# Editing a nanobody against a WhiB family regulator

The target is a WhiB family transcriptional regulator from Streptomyces uncialis.

Target sequence: MHLDTSRAACRALTAPDLWYSEPTTGDAKAVCDACPIRRACAEYALAHDEPHGVWGGLTVRERRRILDPDTDHYLDRGGRIRRPCGSFGALLTHRSRGETCARCEATQQQRIEQQRRQAAARRAARQTGAQAPAIAA

Starting nanobody, numbered sequentially along the chain: QVQLVESGGGLVQPGRSLRLSCAASGYIVIFYPMAWYRQAPGKQRELVASIYRGTSLTYADSVKGRFTISRDNGKNTVYLQMNSLKPEDTAVYYCNVGDGDYWGQGTQVTVSS

In silico complex, binder last:
């Protein structure tokens, strides 16, 4: 894979150490957020297992999570780190970014429906004077 | 330039097989969750199968045991092997990268006698 860095946003700055120091990774990520080659830069660092620095807005820790087979982090279509869809945390992330995700919305609808069934069962049990039946194993 | 191109659809008789392909340019597919969705006329698009890291596989209940998602990292391509096809599998099938909301033209699969 070839990475063309001629349009990299970080080349315009005079403080390259921002990308390689833990206290300044937030500042580096902010510059990368506006970078026209950000996703390609992130993929390059992942493909080469770059051991240092912020690449494409991803810290070393974030890249390790994406590469670690024991975690479930991944890149979304825009090259940003995410948790797998189908969780409430992923849904909140989608909504905070103005995104629509059918998988996450369907999971939320299933949870809402389950809560409605549980509430109806509790109401029915109170109306008959009996406790709600235990869920069978 | 980034493009996902679906292919391999067609008209087949029930019980037959098809293999769909999704060629990705501008994405290194191993770093993204990849998925197949389908949409039948008048219905909402639904997840068919997804793959992440080769070990995180998900299938819709209606296709389990019949469909297999896989990928070839050397060809940067994702596949859907569809066996024992049924008329209810008739739909346009779409490839998806990174759980995005981008949808191309897809590939038509029609299962009919």
């Amino acid at each position: 894979m070839h990475l063309d860095t001629s349009r990299a946003a970080c080349r315009a700055l005079t403080a390259p150490d921002l990308w390689y120091s833990e206290p300044t990774t937030g500042d580096a990520k902010a510059v990368c957020d506006a970078c026209p080659i950000r996703r390609a830069c992130a993929e390059y660092a992942l493909a080469h297992d770059e051991p240092h620095g912020v690449w494409g807005g991803l810290t070393v820790r974030e890249r390790r999570r994406i590469l670690d087979p024991d975690t479930d982090h991944y890149l979304d279509r825009g090259g940003r780190i995410r948790r797998p869809c189908g969780s409430f945390g992923a849904l909140l992330t989608h909504r905070s970014r103005g995104e629509t995700c059918a998988r996450c919305e369907a999971t939320q609808q299933q949870r809402i429906e389950q809560q409605r069934r549980q509430a109806a069962a509790r109401r029915a049990a109170r109306q008959t004077g009996a406790q709600a039946p235990a869920i069978a194993a | 330039q980034v493009q996902l191109v679906e292919s391999g659809g067609g008209l087949v008789q029930p019980g037959r097989s098809l293999r769909l392909s999704c060629a990705a340019s501008g994405y290194i597919v191993i770093f993204y969750p990849m998925a197949w969705y389908r949409q039948a006329p008048g219905k909402q698009r639904e997840l068919v199968a997804s793959i992440y890291r080769g070990t995180s596989l998900t299938y819709a209940d209606s296709v389990k045991g019949r469909f297999t998602i896989s990928r070839d990292n050397g060809k940067n391509t994702v596949y859907l092997q569809m066996n024992s096809l049924k008329p209810e599998d008739t739909a346009v099938y779409y490839c998806n990268v990174g759980d995005g909301d981008y949808w191309g033209q897809g590939t038509q699969v029609t299962v009919s006698s």

Every structure and outcome here is a model's prediction, plausible but untested by experiment.

## Design 1: Y32F

The predicted call on Y32F: worse than the starting design. In the binder's CDR1, Tyr32 lies against the target's Glu43, Leu75 and Asp76 and hydrogen-bonds to Glu43. Phenylalanine keeps the ring but drops the hydroxyl, and the model can no longer place the binder reliably. That suggests the hydroxyl matters beside these acidic residues. The start remains the running best.

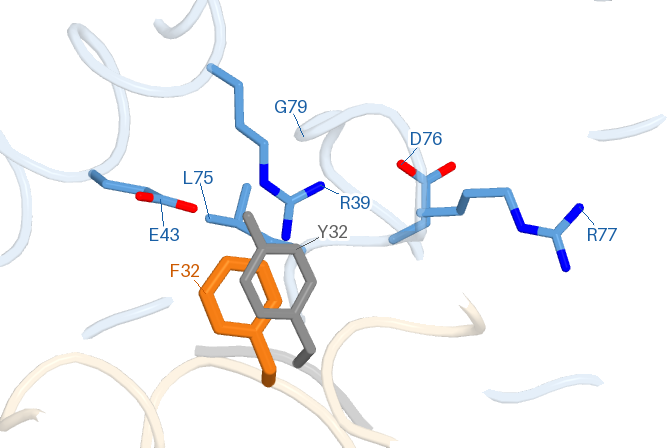
Y32F near the target's Glu43, Leu75 and Asp76, with the old side chain in gray, the new one in orange and target residues in blue. The close-ups each come from a single predicted structure, whose polar contacts are dashed; a bond that most other predictions lack is treated as absent in the text.

## Design 2: Y32L

With Y32L in place, the binder is expected to bind the target less well. Leucine is hydrophobic enough to suit the target's Leu75, but it has neither a flat ring nor a way to hydrogen-bond to Glu43. The pose is again uncertain, so hydrophobic bulk alone seems insufficient here. Tyr32 stays.

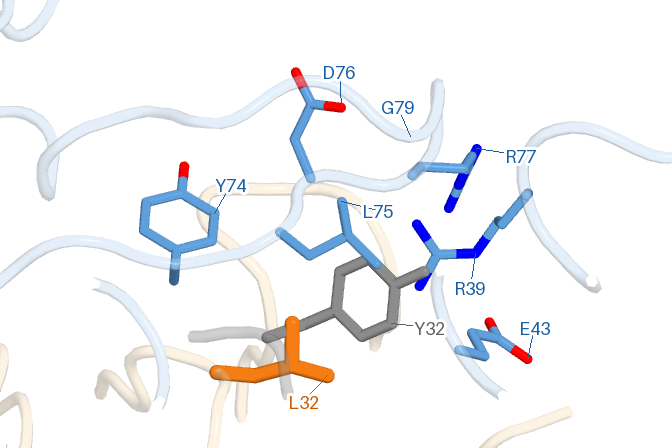
Y32L with the target's Glu43, Leu75 and Asp76.

## Design 3: R53I and G100S

Consider R53I with G100S, a pair predicted to weaken binding. The binder's Arg53, in CDR2, hydrogen-bonds to the target backbone at Ile66, Thr71 and His73, while Gly100, in CDR3, only grazes the target's Arg77. Isoleucine's side chain cannot donate hydrogen bonds, which is a plausible cost. But no dependable pose emerges, and the serine may share the blame. Neither edit is kept.

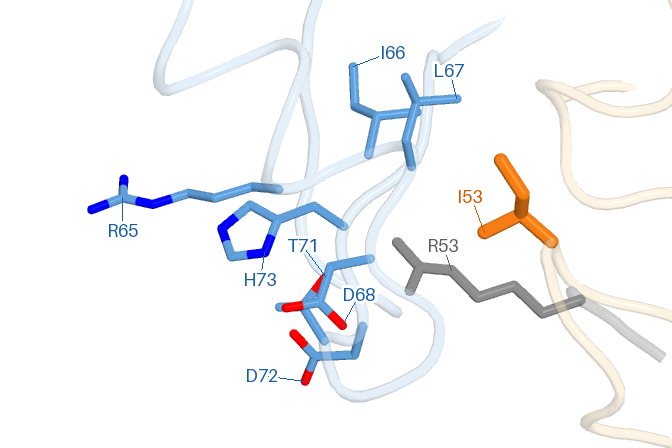
R53I beside the target's Ile66, Thr71 and His73.

## Design 4: P33I and Y102I

The calculations indicate that P33I with Y102I is about neutral for complex formation. In CDR1, Ile33 rests against the target's Tyr74 as the proline did. In CDR3, Ile102 gives up the tyrosine's contact with the target's Arg77, while elsewhere the binder's Tyr52 reaches the target's Pro84. Either these shifts matter little or they offset each other. The start is still the running best.

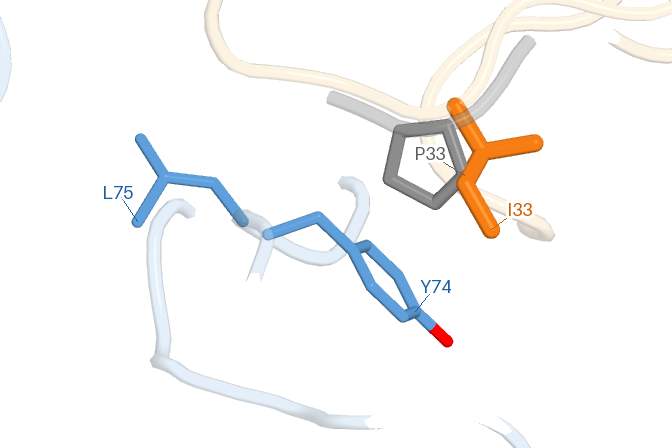
P33I next to the target's Tyr74 and Leu75.

## Design 5: G54N and Y102D

For G54N with Y102D, the predicted call is better. Position 54, in CDR2, makes no lasting contact before or after. At 102, a ring lying against the target's Arg77 gives way to a carboxylate that forms a salt bridge with it. Meanwhile the binder's Tyr27 loses Arg77, and its Tyr52 loses contact with the target's Asp72 and a hydrogen bond to the His73 backbone.

Charge pairing is an appealing explanation, though neither edit is tested alone. Both enter the running best.

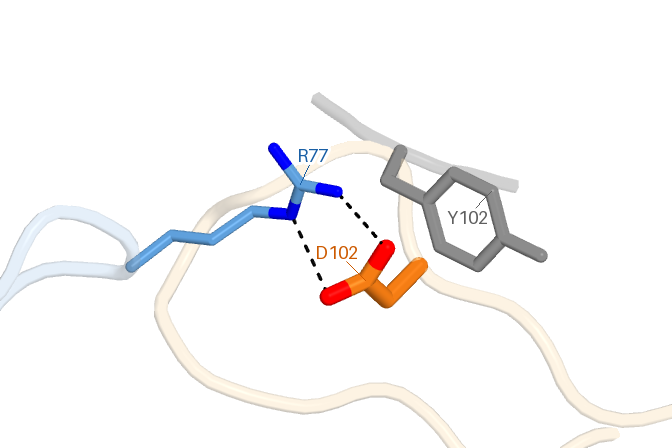
Y102D and the target's Arg77.

## Design 6: D101Q

With D101Q in place, the binder plausibly binds about as well as the running best. Asp101, in CDR3, only brushes the target's Arg77, and the uncharged glutamine makes no consistent contact. In this design, the charge at 101 appears to contribute little. The edit is not kept.

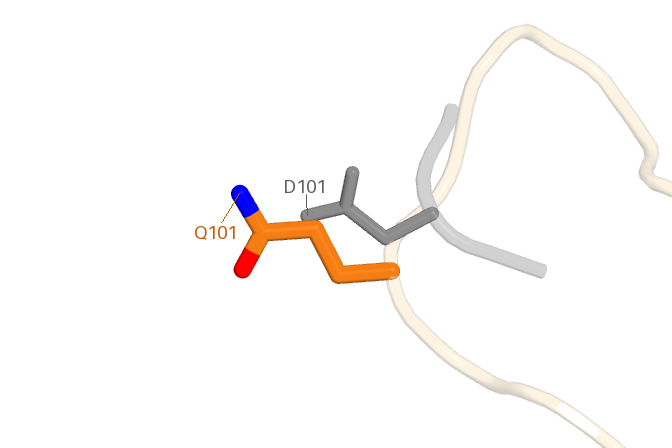
D101Q, with no target residue close enough to draw.

## Design 7: Y52S and R53K

Consider Y52S with R53K, which together tend to leave predicted binding alone. The small Ser52 loses the tyrosine's contacts with the target's Tyr74 and Pro84. Lys53 keeps the arginine's hydrogen bonds to the backbone of Ile66 and Thr71, and adds others to the backbone of Asp68 and His73 and to the Thr71 side chain. It also leans against Ile66 and Tyr74.

A long, positive side chain seems to suit this cluster of backbone carbonyls, and its gains may offset the missing ring. The running best is unchanged.

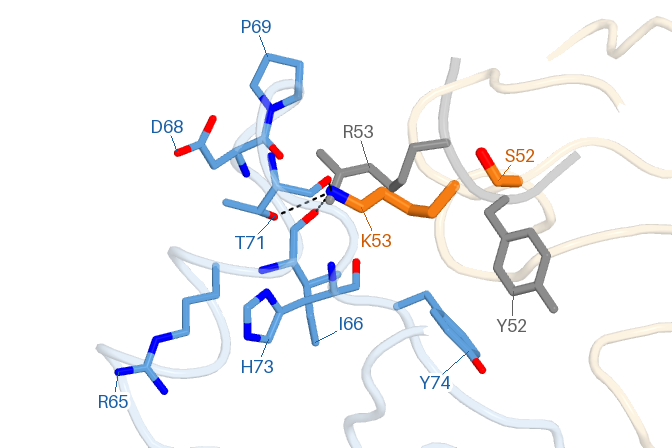
R53K and Y52S with the target's Ile66, Asp68, Thr71, His73 and Tyr74.

## Design 8: F31W and S56T

The calculations indicate that F31W with S56T strongly disfavors complex formation. The binder's Phe31, in CDR1, nestles among the target's Leu46, Ala47 and Leu75, with a backbone-to-backbone hydrogen bond to Leu75. Ser56, in CDR2, scarcely meets the target's Asp72.

The variant has no reliable pose. Tryptophan may be too large for this hydrophobic patch, though the threonine's role cannot be separated out. Both edits are dropped.

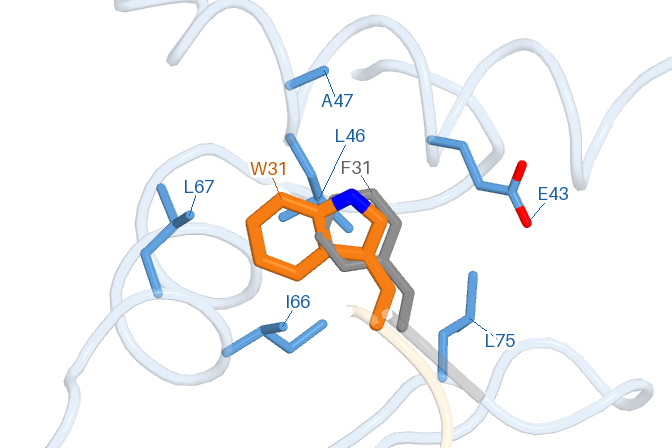
F31W among the target's Leu46, Ala47 and Leu75.

## Design 9: I28D

The predicted call on I28D: far worse. Ile28, in CDR1, sits against the target's Met1 and Glu43. Aspartate removes that hydrophobic surface and would bring a negative charge close to the glutamate. Either effect could explain why the model fails to settle on a pose. Ile28 stays.

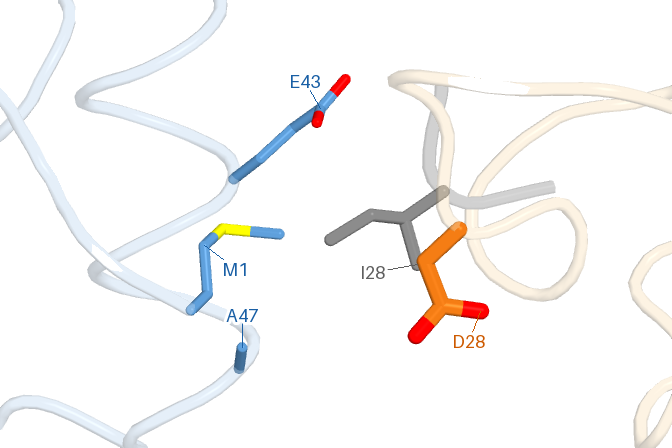
I28D near the target's Met1, Glu43 and Ala47.

## Design 10: F31T and Y52W

With F31T and Y52W in place, the binder is expected to bind far less well, and its position becomes uncertain. Threonine is probably too short to cover the target's Leu46, Ala47 and Leu75 as Phe31 does. Tryptophan adds bulk where Tyr52 meets the target's Tyr74 and Pro84. Either edit could be responsible, and neither is carried forward.

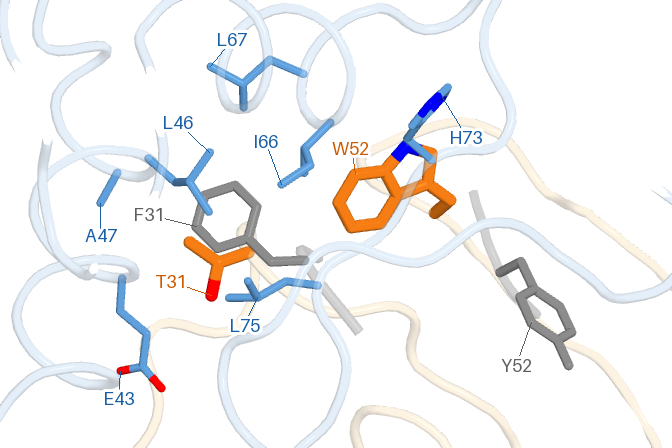
F31T and Y52W with the target's Leu46, Ala47, His73 and Leu75.

## Design 11: F31R

Consider F31R, which sharply worsens predicted binding. This edit comes alone, so the loss traces to the binder's position 31. No trustworthy pose is available, but swapping a ring for a flexible, charged side chain is likely to be costly between the target's Leu46 and Leu75. The running best keeps Phe31.

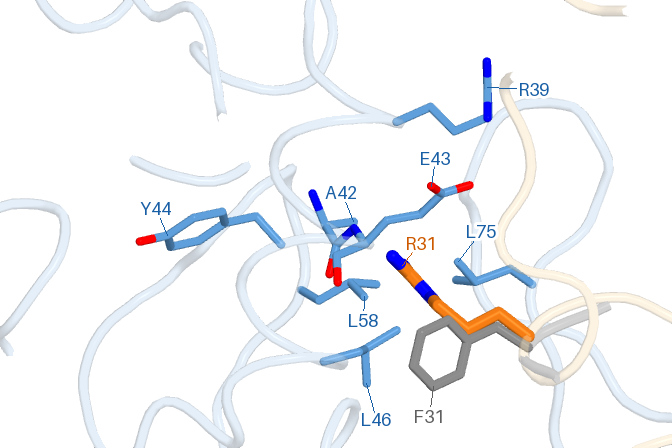
F31R laid onto the earlier design's pose, with the target's Glu43, Leu46 and Leu75.

## Design 12: Y27L and F31Y

The calculations indicate that Y27L with F31Y favors complex formation. Tyr31 keeps the contact with the target's Leu46 and the backbone bond to Leu75, and now hydrogen-bonds to the backbone of Ala47. Also in CDR1, Leu27 only skims the target's Arg39 and Glu43, where Tyr27 rested on Arg39.

Elsewhere, the binder's Gly26 loses its hydrogen bond to Arg39, its Val2 meets Arg77, and its Tyr52 touches His73 and bonds to that backbone again. Keeping a single ring at 31 while adding a hydroxyl plausibly helps, but the credit belongs to the pair. Both join the running best.

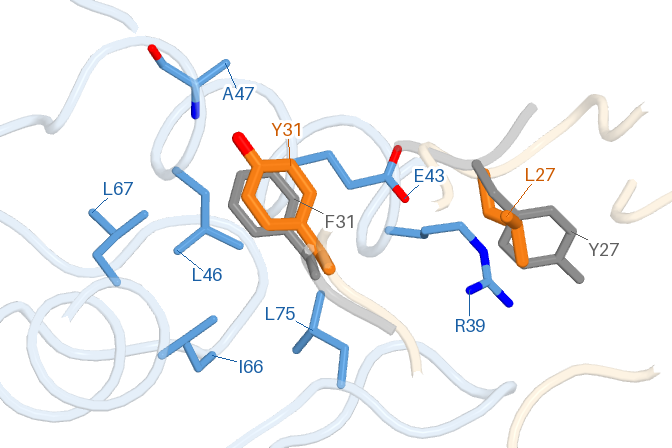
F31Y and Y27L with the target's Arg39, Glu43, Leu46, Ala47 and Leu75.

## Design 13: P33N

For P33N, the predicted call is better. Asn33 lies against the target's Tyr74 just as proline did, so the visible changes are in CDR2. The binder's Arg53 settles against Ile66 and Tyr74, while its Tyr52 lets go of His73 and Tyr74.

Asparagine may let the loops seat differently. Simply removing proline is probably not the whole story, since isoleucine brought no gain when paired with Y102I. P33N enters the running best.

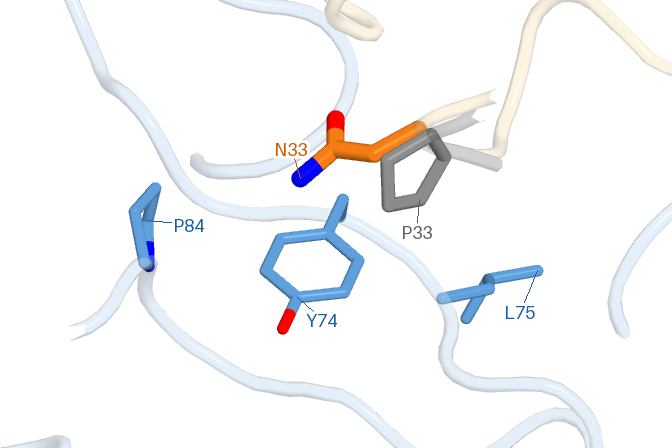
P33N beside the target's Tyr74, Leu75 and Pro84.

## Design 14: Y32R and G100N

With Y32R and G100N in place, the binder plausibly binds much worse. In the running best, Tyr32 hydrogen-bonds to the target's Arg39 as well as Glu43, and lies against Leu75 and Asp76. Arginine might suit the acids, but it lacks the ring and could repel Arg39. Asn100 adds a side chain at the fringe of the target's Arg77. The pose is unresolved, the two effects cannot be untangled, and both edits are discarded.

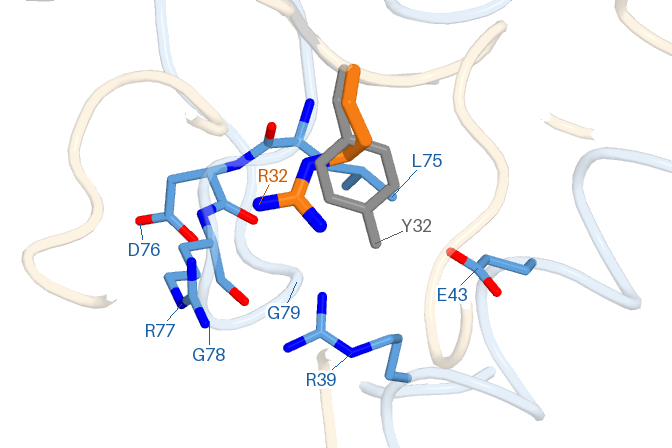
Y32R laid onto the earlier design's pose, with the target's Arg39, Glu43, Leu75 and Asp76.

## Design 15: G98S

Consider G98S, which tends to improve predicted binding. Neither glycine nor serine at this CDR3 position holds a contact with the target here, though the binder's Tyr31 now reaches the target's Ile66. Serine might steady the loop, but the contacts do not really explain the gain. G98S becomes part of the running best.

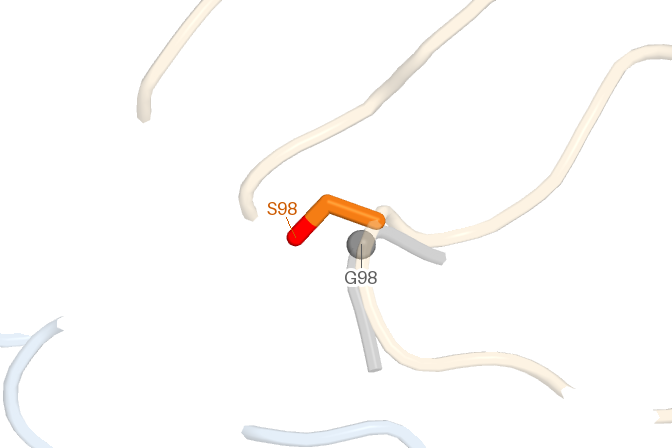
G98S, with no target residue near enough to show.

## Design 16: Y31A and N33I

The calculations indicate that Y31A with N33I heavily disfavors complex formation, leaving no convincing pose. Alanine removes the ring that touches the target's Leu46, Ile66 and Leu75, along with the hydroxyl that reaches Ala47. Ile33 replaces asparagine beside the target's Tyr74. An earlier design tolerated Ile33, so the lost ring is the likelier cause, although the edits are not separated. Neither is kept.

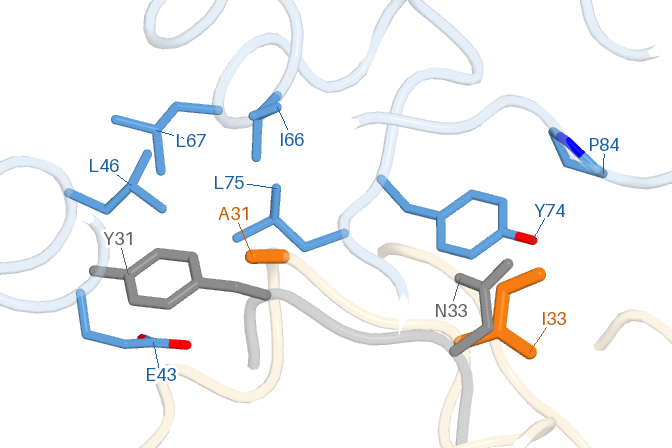
Y31A and N33I with the target's Leu46, Ile66, Tyr74 and Leu75.

## Design 17: G100S

The predicted call on G100S alone: worse. Ser100 makes fuller contact with the target's Arg77 than glycine did, and the binder's Tyr52 regains Asp72 and His73. However, the binder's Tyr31 and Arg53 both lose their side-chain contact with Ile66, and Arg53 loses a hydrogen bond to Thr71. A side chain at 100 may nudge the binder away from more useful contacts. Gly100 stays.

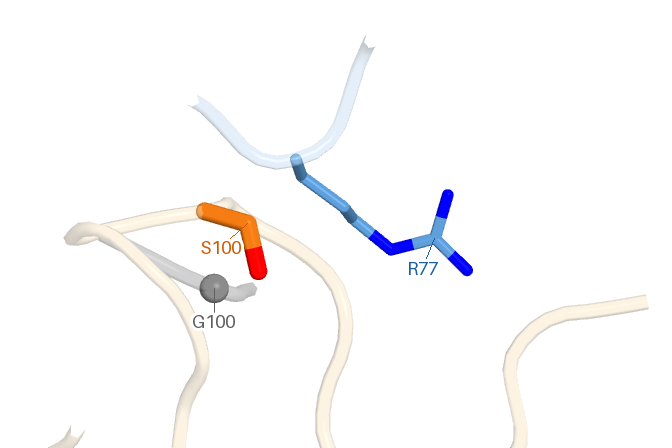
G100S next to the target's Arg77.

## The final design

The overall best is design 15, carrying Y27L, F31Y, P33N, G54N, G98S and Y102D. It is predicted to bind far better than the start, with moderate confidence in the modelled interface.

Final sequence: QVQLVESGGGLVQPGRSLRLSCAASGLIVIYYNMAWYRQAPGKQRELVASIYRNTSLTYADSVKGRFTISRDNGKNTVYLQMNSLKPEDTAVYYCNVSDGDDWGQGTQVTVSS

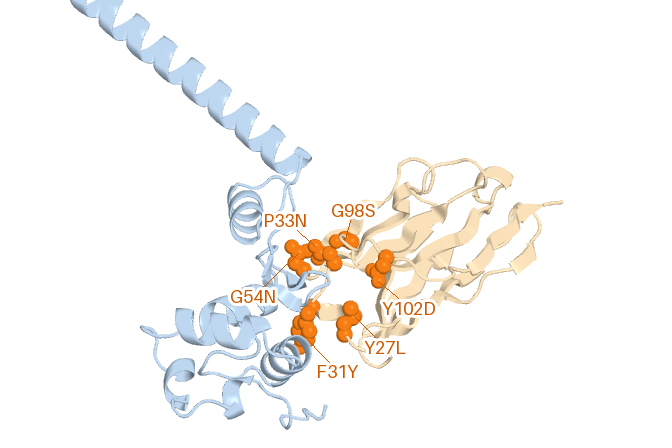
The final complex, with the target in pale blue, the binder in pale orange and the side chains that differ from the start as orange spheres.

## What this target wants from a binder

The predictions favor an interface centered on CDR1. Binder position 31 suits a single aromatic ring against the target's Leu46, Ile66 and Leu75, with tyrosine also reaching the Ala47 backbone. Position 32 favors tyrosine, for its ring against Leu75 and its hydrogen bonds to Arg39 and Glu43. Position 28 favors hydrophobic isoleucine over aspartate beside Met1 and Glu43, and position 33 favors asparagine over proline beside Tyr74.

In CDR2, the models favor a long, positive hydrogen-bond donor at 53, facing the target backbone at Ile66, Asp68, Thr71 and His73. The binder's Asn54 also bonds to the Thr71 backbone in the final model.

In CDR3, Val97 rests against the target's Arg77, and a nearby acid appears useful, although the final salt bridge comes from Asp101 rather than Asp102. The binder's Asp99 ends up close to the target's Asp76, a like-charge pairing that no edit tests. Serine is favored at 98 and glycine at 100.

The predictions argue against arginine at 31, an acid at 28, losing the hydroxyl at 32 and adding a side chain at 100. On the weaker evidence of paired edits, they also discourage small residues or tryptophan at 31, arginine at 32 and isoleucine at 53.